# Changing a helical minibinder against a DUF3168 protein

A tryptophan lies beside a histidine on a β-strand of the target, a DUF3168 domain-containing protein from Alphaproteobacteria. Its indole offers both a broad nonpolar face and a hydrogen-bond donor, in a site built from strands and their adjoining loops.

Target sequence: MDASWPVQKALFSVLDAALECDVHDNVPSNAQMPYVVIGDDTQVPEDTKTSLGFGVTVTLHVWSDASDGRREAKQLLGEIYGVLHDADLTIDGMDAISCRFEFSETIPDVDDRLTHGVARYRIGADKVA

Starting minibinder, 63 residues: GSSSSSSEEEEEIELALIILYFIVREKGRRGELPPPVVRRIMSQIVDRLASSPLWDIFRALVR

This is the structural model for those sequences.
């Protein structure tokens, strides 16, 4: 089941091009805030009678240390939404069918000066014959 | 309510992850874990909980 890496690469490419902040899939210990992390994904088959398909659900994380951190995190979550919802992704070896926002949330963090944003997206993709 | 035969075990694991989240958060506040490690573990826990029926409970606890 190889949809995870092609999808992750597609998300990285689109977000890195669109966002001013850094985007990571493996966060360095000295990462500068704010940043976005592409988190774990899950995959389920979504076959049709004529195609092999996958639904891939990905969690994205935002970390912000701004003094108005809920605002910065919410702005970044909104920018991610503007980039990803209904995006035409280029996914290696696959036909991208859909990219749909599911939810987002902000969570207060350890020292009250960090904000953790979370968003979940569902990507539909069919394998190219 | 889940109809899965293993849903009770998954719920137990997810409850344990909620507890672990707060333990790791507190260790971070005390300087007992490096901040990047704290953020990584907390993000991994959130990844698991975001699709869980316990998500709403977790949200209420972190608010």

The binder lays helix 2 across target H61 and W63, while helix 3 meets target F103, E105 and I107, and helix 1 reaches target V110. Every verdict on binding comes from a prediction of the interface, so structures and outcomes alike are computed, not measured. Each mutant is made from the best design so far, which I call the parent sequence.

## D47N

D47N, in helix 2, gives a poorer predicted binder. The aspartate rests against target G39 and D40, hydrogen bonding to the D40 backbone and to H61. The amide removes the repulsion from D40, yet the mutant cannot be placed reliably on the target. The carboxylate's hydrogen bonds may be worth more than the repulsion costs.

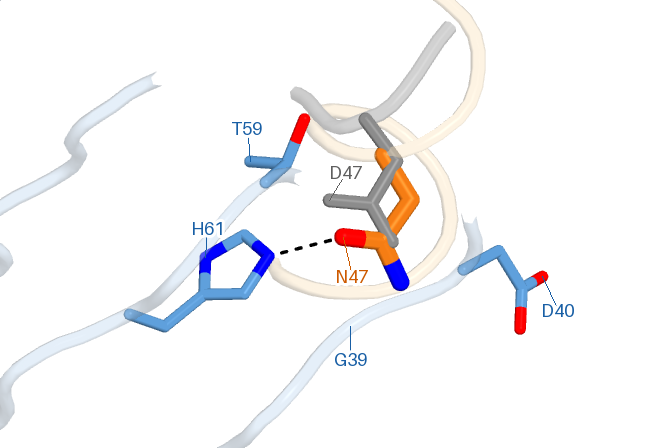
D47N near target G39, D40, T59 and H61, with the old side chain gray, the new one orange and target residues blue. Throughout, dashed lines are the polar contacts of just the one model drawn; a bond that most other predictions lack is treated as absent in the text.

## P36I and R59N

With P36I and R59N, predicted binding is about the same, and the parent sequence stays. In helix 2, P36 sits against target S29, whereas isoleucine only grazes that loop and Y35. In helix 3, R59 forms a salt bridge with target E105, which asparagine hardly reaches. The bridge seems dispensable, though the changes could offset each other.

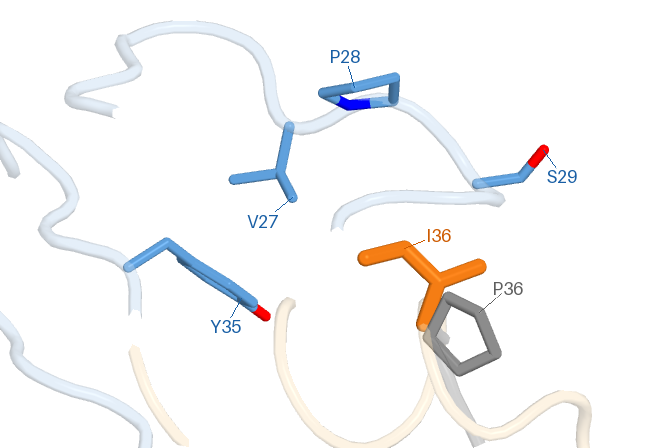
P36I beside target V27, P28, S29 and Y35.

## S43N

The S43N mutant is a better predicted binder and becomes the parent sequence. Serine, in helix 2, touches target H61 and hydrogen bonds to W63. Asparagine keeps these contacts and adds hydrogen bonds to target H61 and H116. Its longer reach, with both a donor and an acceptor, probably suits this cluster of ring nitrogens. Binder M42 also moves from target V110 to W63.

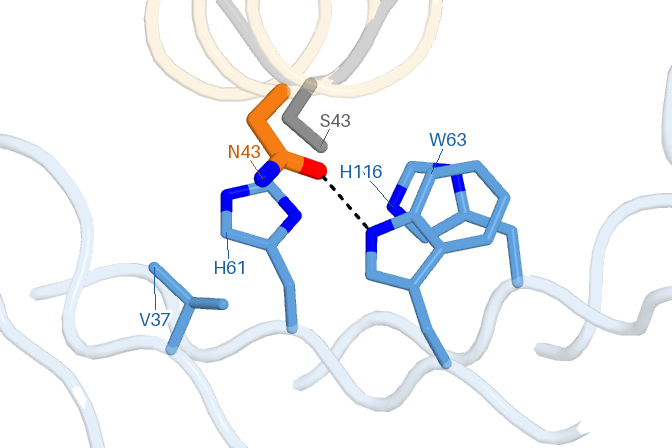
S43N among target V37, H61, W63 and H116.

## R25L and D47N

Combining R25L with D47N makes a poorer predicted binder. In helix 1, leucine extends arginine's contact with target V110 to P108 and D109, while N47 trades the aspartate's contacts for a hydrogen bond to target T59. The binder shifts, gaining contacts around target D109 and V110 but releasing S29, M33 and Y35. That exchange looks unfavorable, though neither change is isolated here.

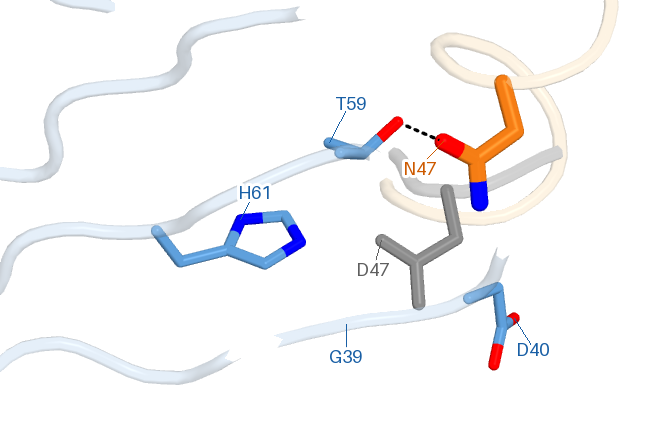
D47N with target G39, D40, T59 and H61.

## R25M and A50E

A far poorer predicted binder results from R25M with A50E. In the parent sequence, R25 leans on target V110, and A50, in the loop after helix 2, hydrogen bonds through its backbone to target R120. Glutamate might seem a natural partner for that arginine, but no dependable binding arrangement emerges, so the contacts cannot explain the loss.

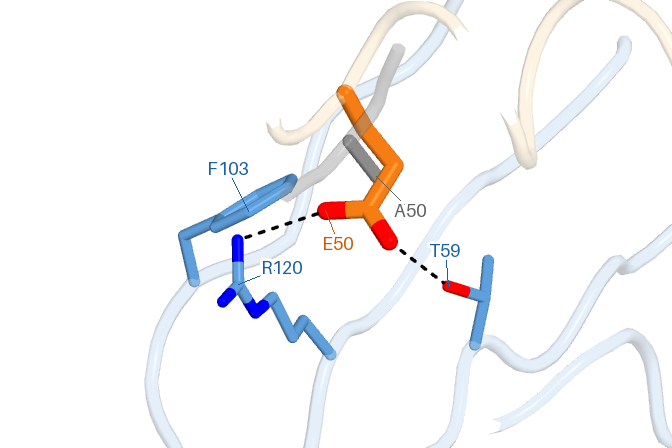
A50E near target T59, F103 and R120.

## D47A, A50T and R59E

Together, D47A, A50T and R59E yield a far poorer predicted binder, whose position on the target is uncertain. Alanine cannot make the aspartate's hydrogen bonds to target D40 and H61, threonine adds a branch near target R120, and glutamate would face the like charge of target E105. Any of these could contribute.

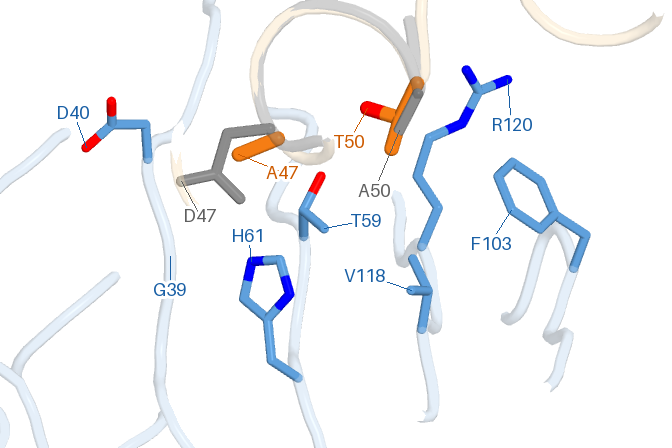
D47A and A50T, overlaid on the parent's pose, with target G39, D40, H61, F103 and R120.

## R25H, V46A and R59H

The mutant carrying R25H, V46A and R59H is a much poorer predicted binder, with no convincing placement. V46 normally nestles against target H61, H116 and V118, where alanine would probably leave a gap. The histidines are shorter than the arginines that reach target V110 and E105, and mostly uncharged. The effects cannot be separated.

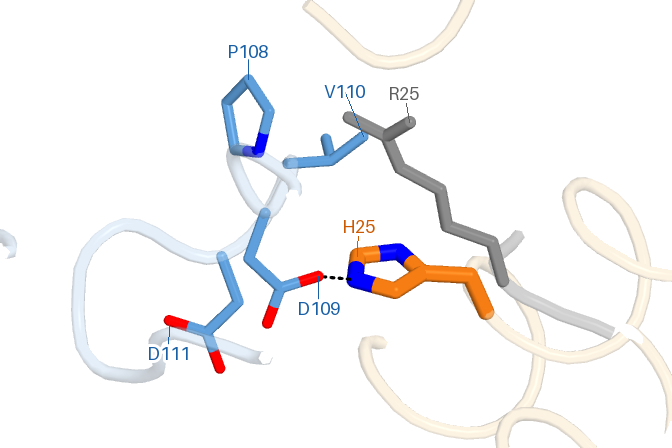
R25H beside target P108, D109, V110 and D111.

## M42F and A50Q

M42F with A50Q is a poorer predicted binder. Phenylalanine lies against target W63, as methionine does. Glutamine retains the backbone hydrogen bond to target R120 and adds side-chain hydrogen bonds and packing with T59 and R120. The interface looks richer, so the contacts do not account for the decline.

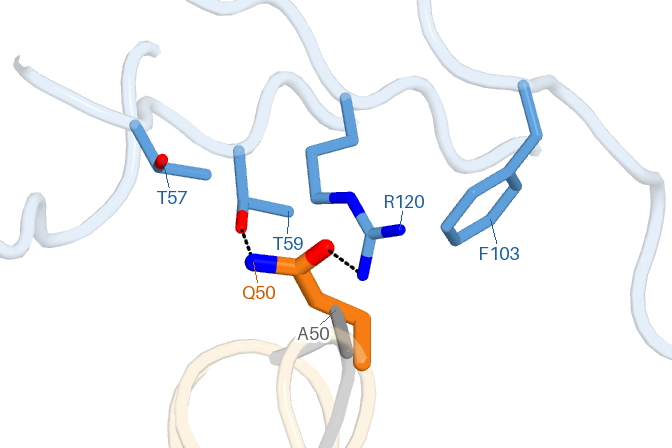
A50Q with target T57, T59, F103 and R120.

## R39T

On its own, R39T produces a poorer predicted binder. From helix 2, arginine lies along target M33 and W63 and hydrogen bonds to Y35; threonine keeps only W63. Binder M42 and V46 pick up target V110 and I107, respectively, but apparently that does not make up for the coverage lost with a small polar side chain.

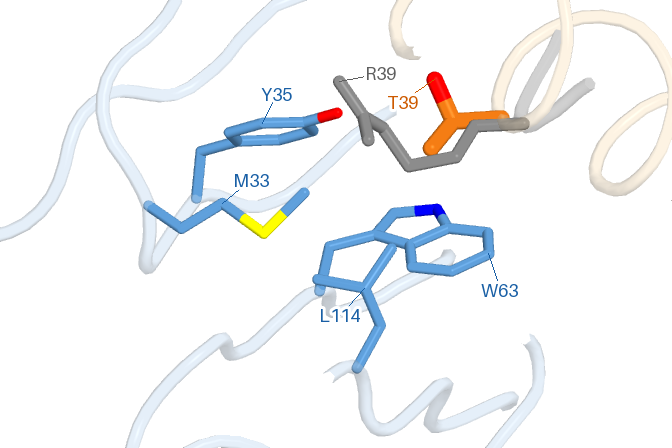
R39T among target M33, Y35, W63 and L114.

## R59E

Reversing a charge with R59E leaves a poorer predicted binder. The side chain still touches target E105, but the salt bridge gives way to neighboring negative charges. Since the earlier mutant with neutral asparagine holds level, repulsion is a likelier cause than the missing bridge.

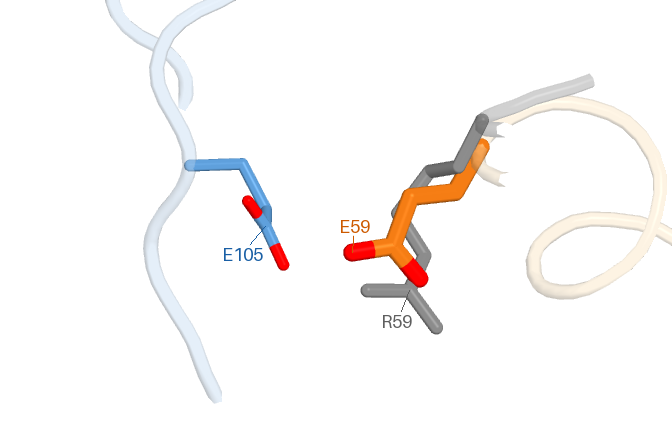
R59E opposite target E105.

## F22Y

F22Y is neither a better nor a poorer predicted binder, and is not kept. Neither ring at this helix 1 position makes a lasting contact with the target, so the added hydroxyl presumably has nothing there to engage.

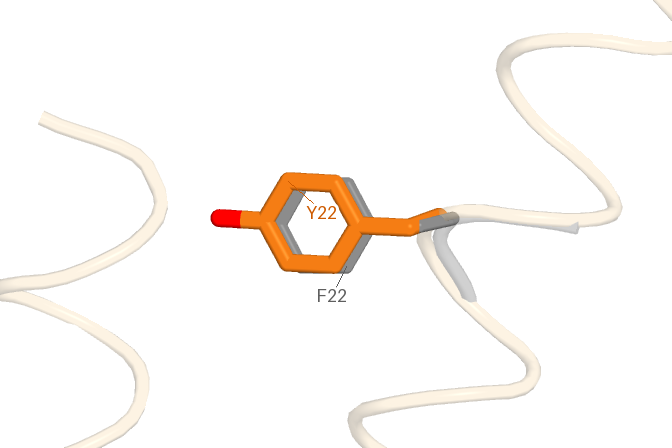
F22Y, with no target residue near enough to draw.

## S51G and R59I

S51G and R59I make a better predicted binder, and both pass into the parent sequence. Isoleucine gives up the salt bridge but packs against target E105 and I107, a plausible fit for a nonpolar side chain along that strand. In the binder's loop, serine skims target T42 and R120, whereas glycine skims F103 and R120, and neighboring A50 now settles against R120. Either the new packing or a more flexible loop could supply the gain.

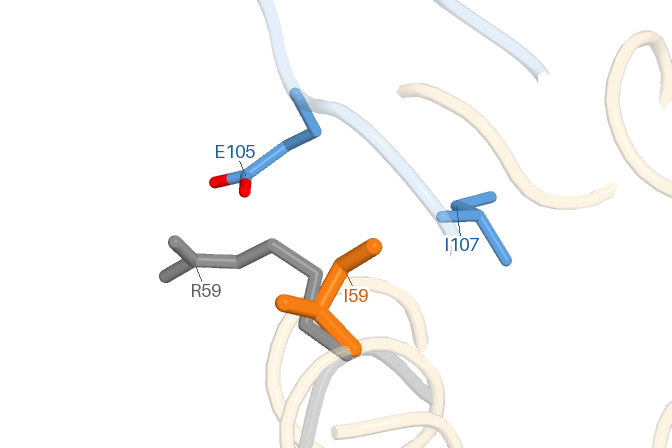
R59I against target E105 and I107.

## F58Y and I59R

Pairing F58Y with the reversion I59R gives a far poorer predicted binder. F58 and I59 both cover target I107; tyrosine only brushes it, and arginine leaves it while restoring the salt bridge to target E105. Binder N43 gains packing on target W63, to little avail. I suspect that covering I107 matters more than pairing charges, though both changes may share the blame.

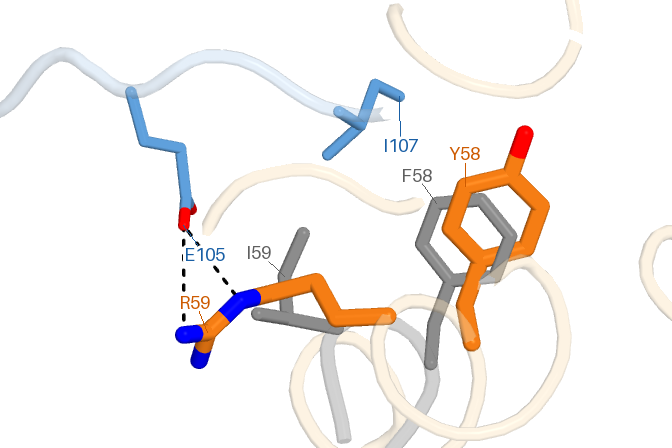
I59R and F58Y with target E105 and I107.

## P36H, R39I and M42L

A better predicted binder comes from P36H, R39I and M42L, all in helix 2 and all carried forward. Histidine retains proline's contact with target S29, and leucine retains methionine's with W63. Isoleucine also rests on W63, dropping arginine's contacts with target M33 and Y35. Meanwhile, binder R40 now hydrogen bonds to target N26 and the V27 backbone, and lies against V27. Compact aliphatic groups on the indole and the newly engaged loop may both help, but no single change can be credited.

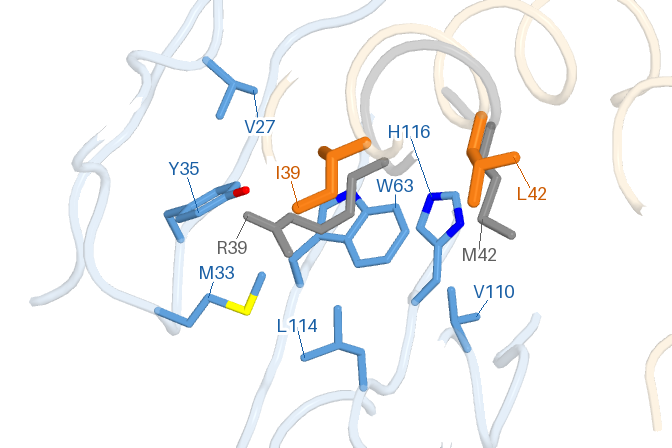
R39I and M42L around target W63, with V27, M33, Y35 and V110 nearby.

## I39M

The I39M mutant is a poorer predicted binder. Methionine reaches target M33 and L114 as well as W63, yet binder R40 loses its hydrogen bond to target N26. That loss, or the cost of ordering a flexible side chain, may outweigh the wider contact.

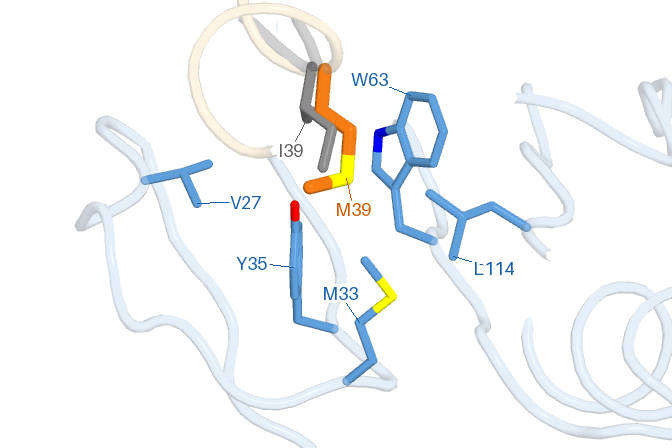
I39M among target V27, M33, Y35, W63 and L114.

## Y21F, H36V and I39L

With Y21F, H36V and I39L, the design is a far poorer predicted binder. In the parent sequence, Y21 in helix 1 lightly meets target I107, V110 and H116, while H36 contacts target S29 and I39 contacts target W63. The mutant has no trustworthy bound structure, so it is unclear whether the missing hydroxyl, the lost imidazole or the altered branching is responsible.

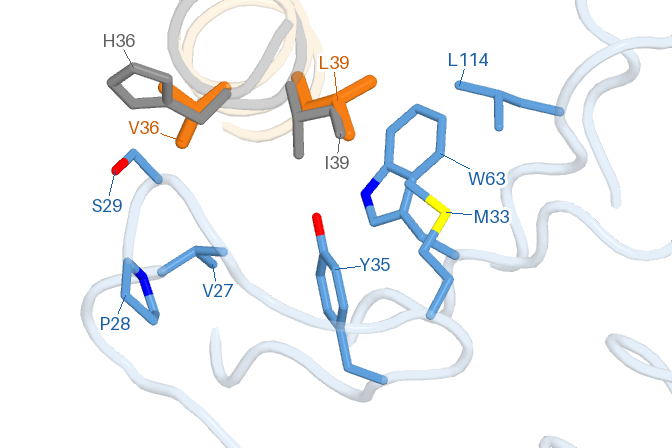
I39L and H36V near target V27, S29, M33, Y35 and W63.

## The final design and what the target wants

The best design carries P36H, R39I, M42L, S43N, S51G and R59I. It is a far better predicted binder than the start, with a confidently modelled interface.

Final sequence: GSSSSSSEEEEEIELALIILYFIVREKGRRGELPPHVVIRILNQIVDRLAGSPLWDIFIALVR

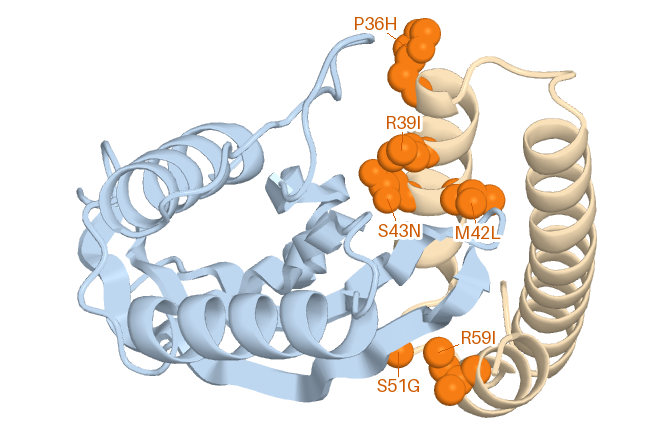
The final complex, with the target pale blue, the binder pale orange and side chains that differ from the start as orange spheres.

In helix 2, the predictions favor an amide at 43 that hydrogen bonds to target H61, W63 and H116, the only gain traced to a single change. They also favor keeping aspartate at 47, despite nearby target D40. Valine at 46 fills the space over target H61, H116 and V118. Branched nonpolar residues at 39 and 42 cover target W63, in a combination with H36 in which binder R40 reaches target N26 and V27.

Beyond that helix, the favored design has small residues at 50 and 51 beside target R120. Helix 3 presents a nonpolar face, with W55 over target F103, E105 and V118, and F58, I59 and V62 over target I107. Binder R63 supplies a salt bridge to target E105, and R25 in helix 1 stays on target V110.

The predictions argue against asparagine at 47, glutamate at 59, and threonine or methionine at 39. Enlarging 50, shrinking 46, replacing R25 and adding a hydroxyl at 58 also look risky, though each appears only alongside other changes. Extra contacts alone do not ensure a better predicted binder.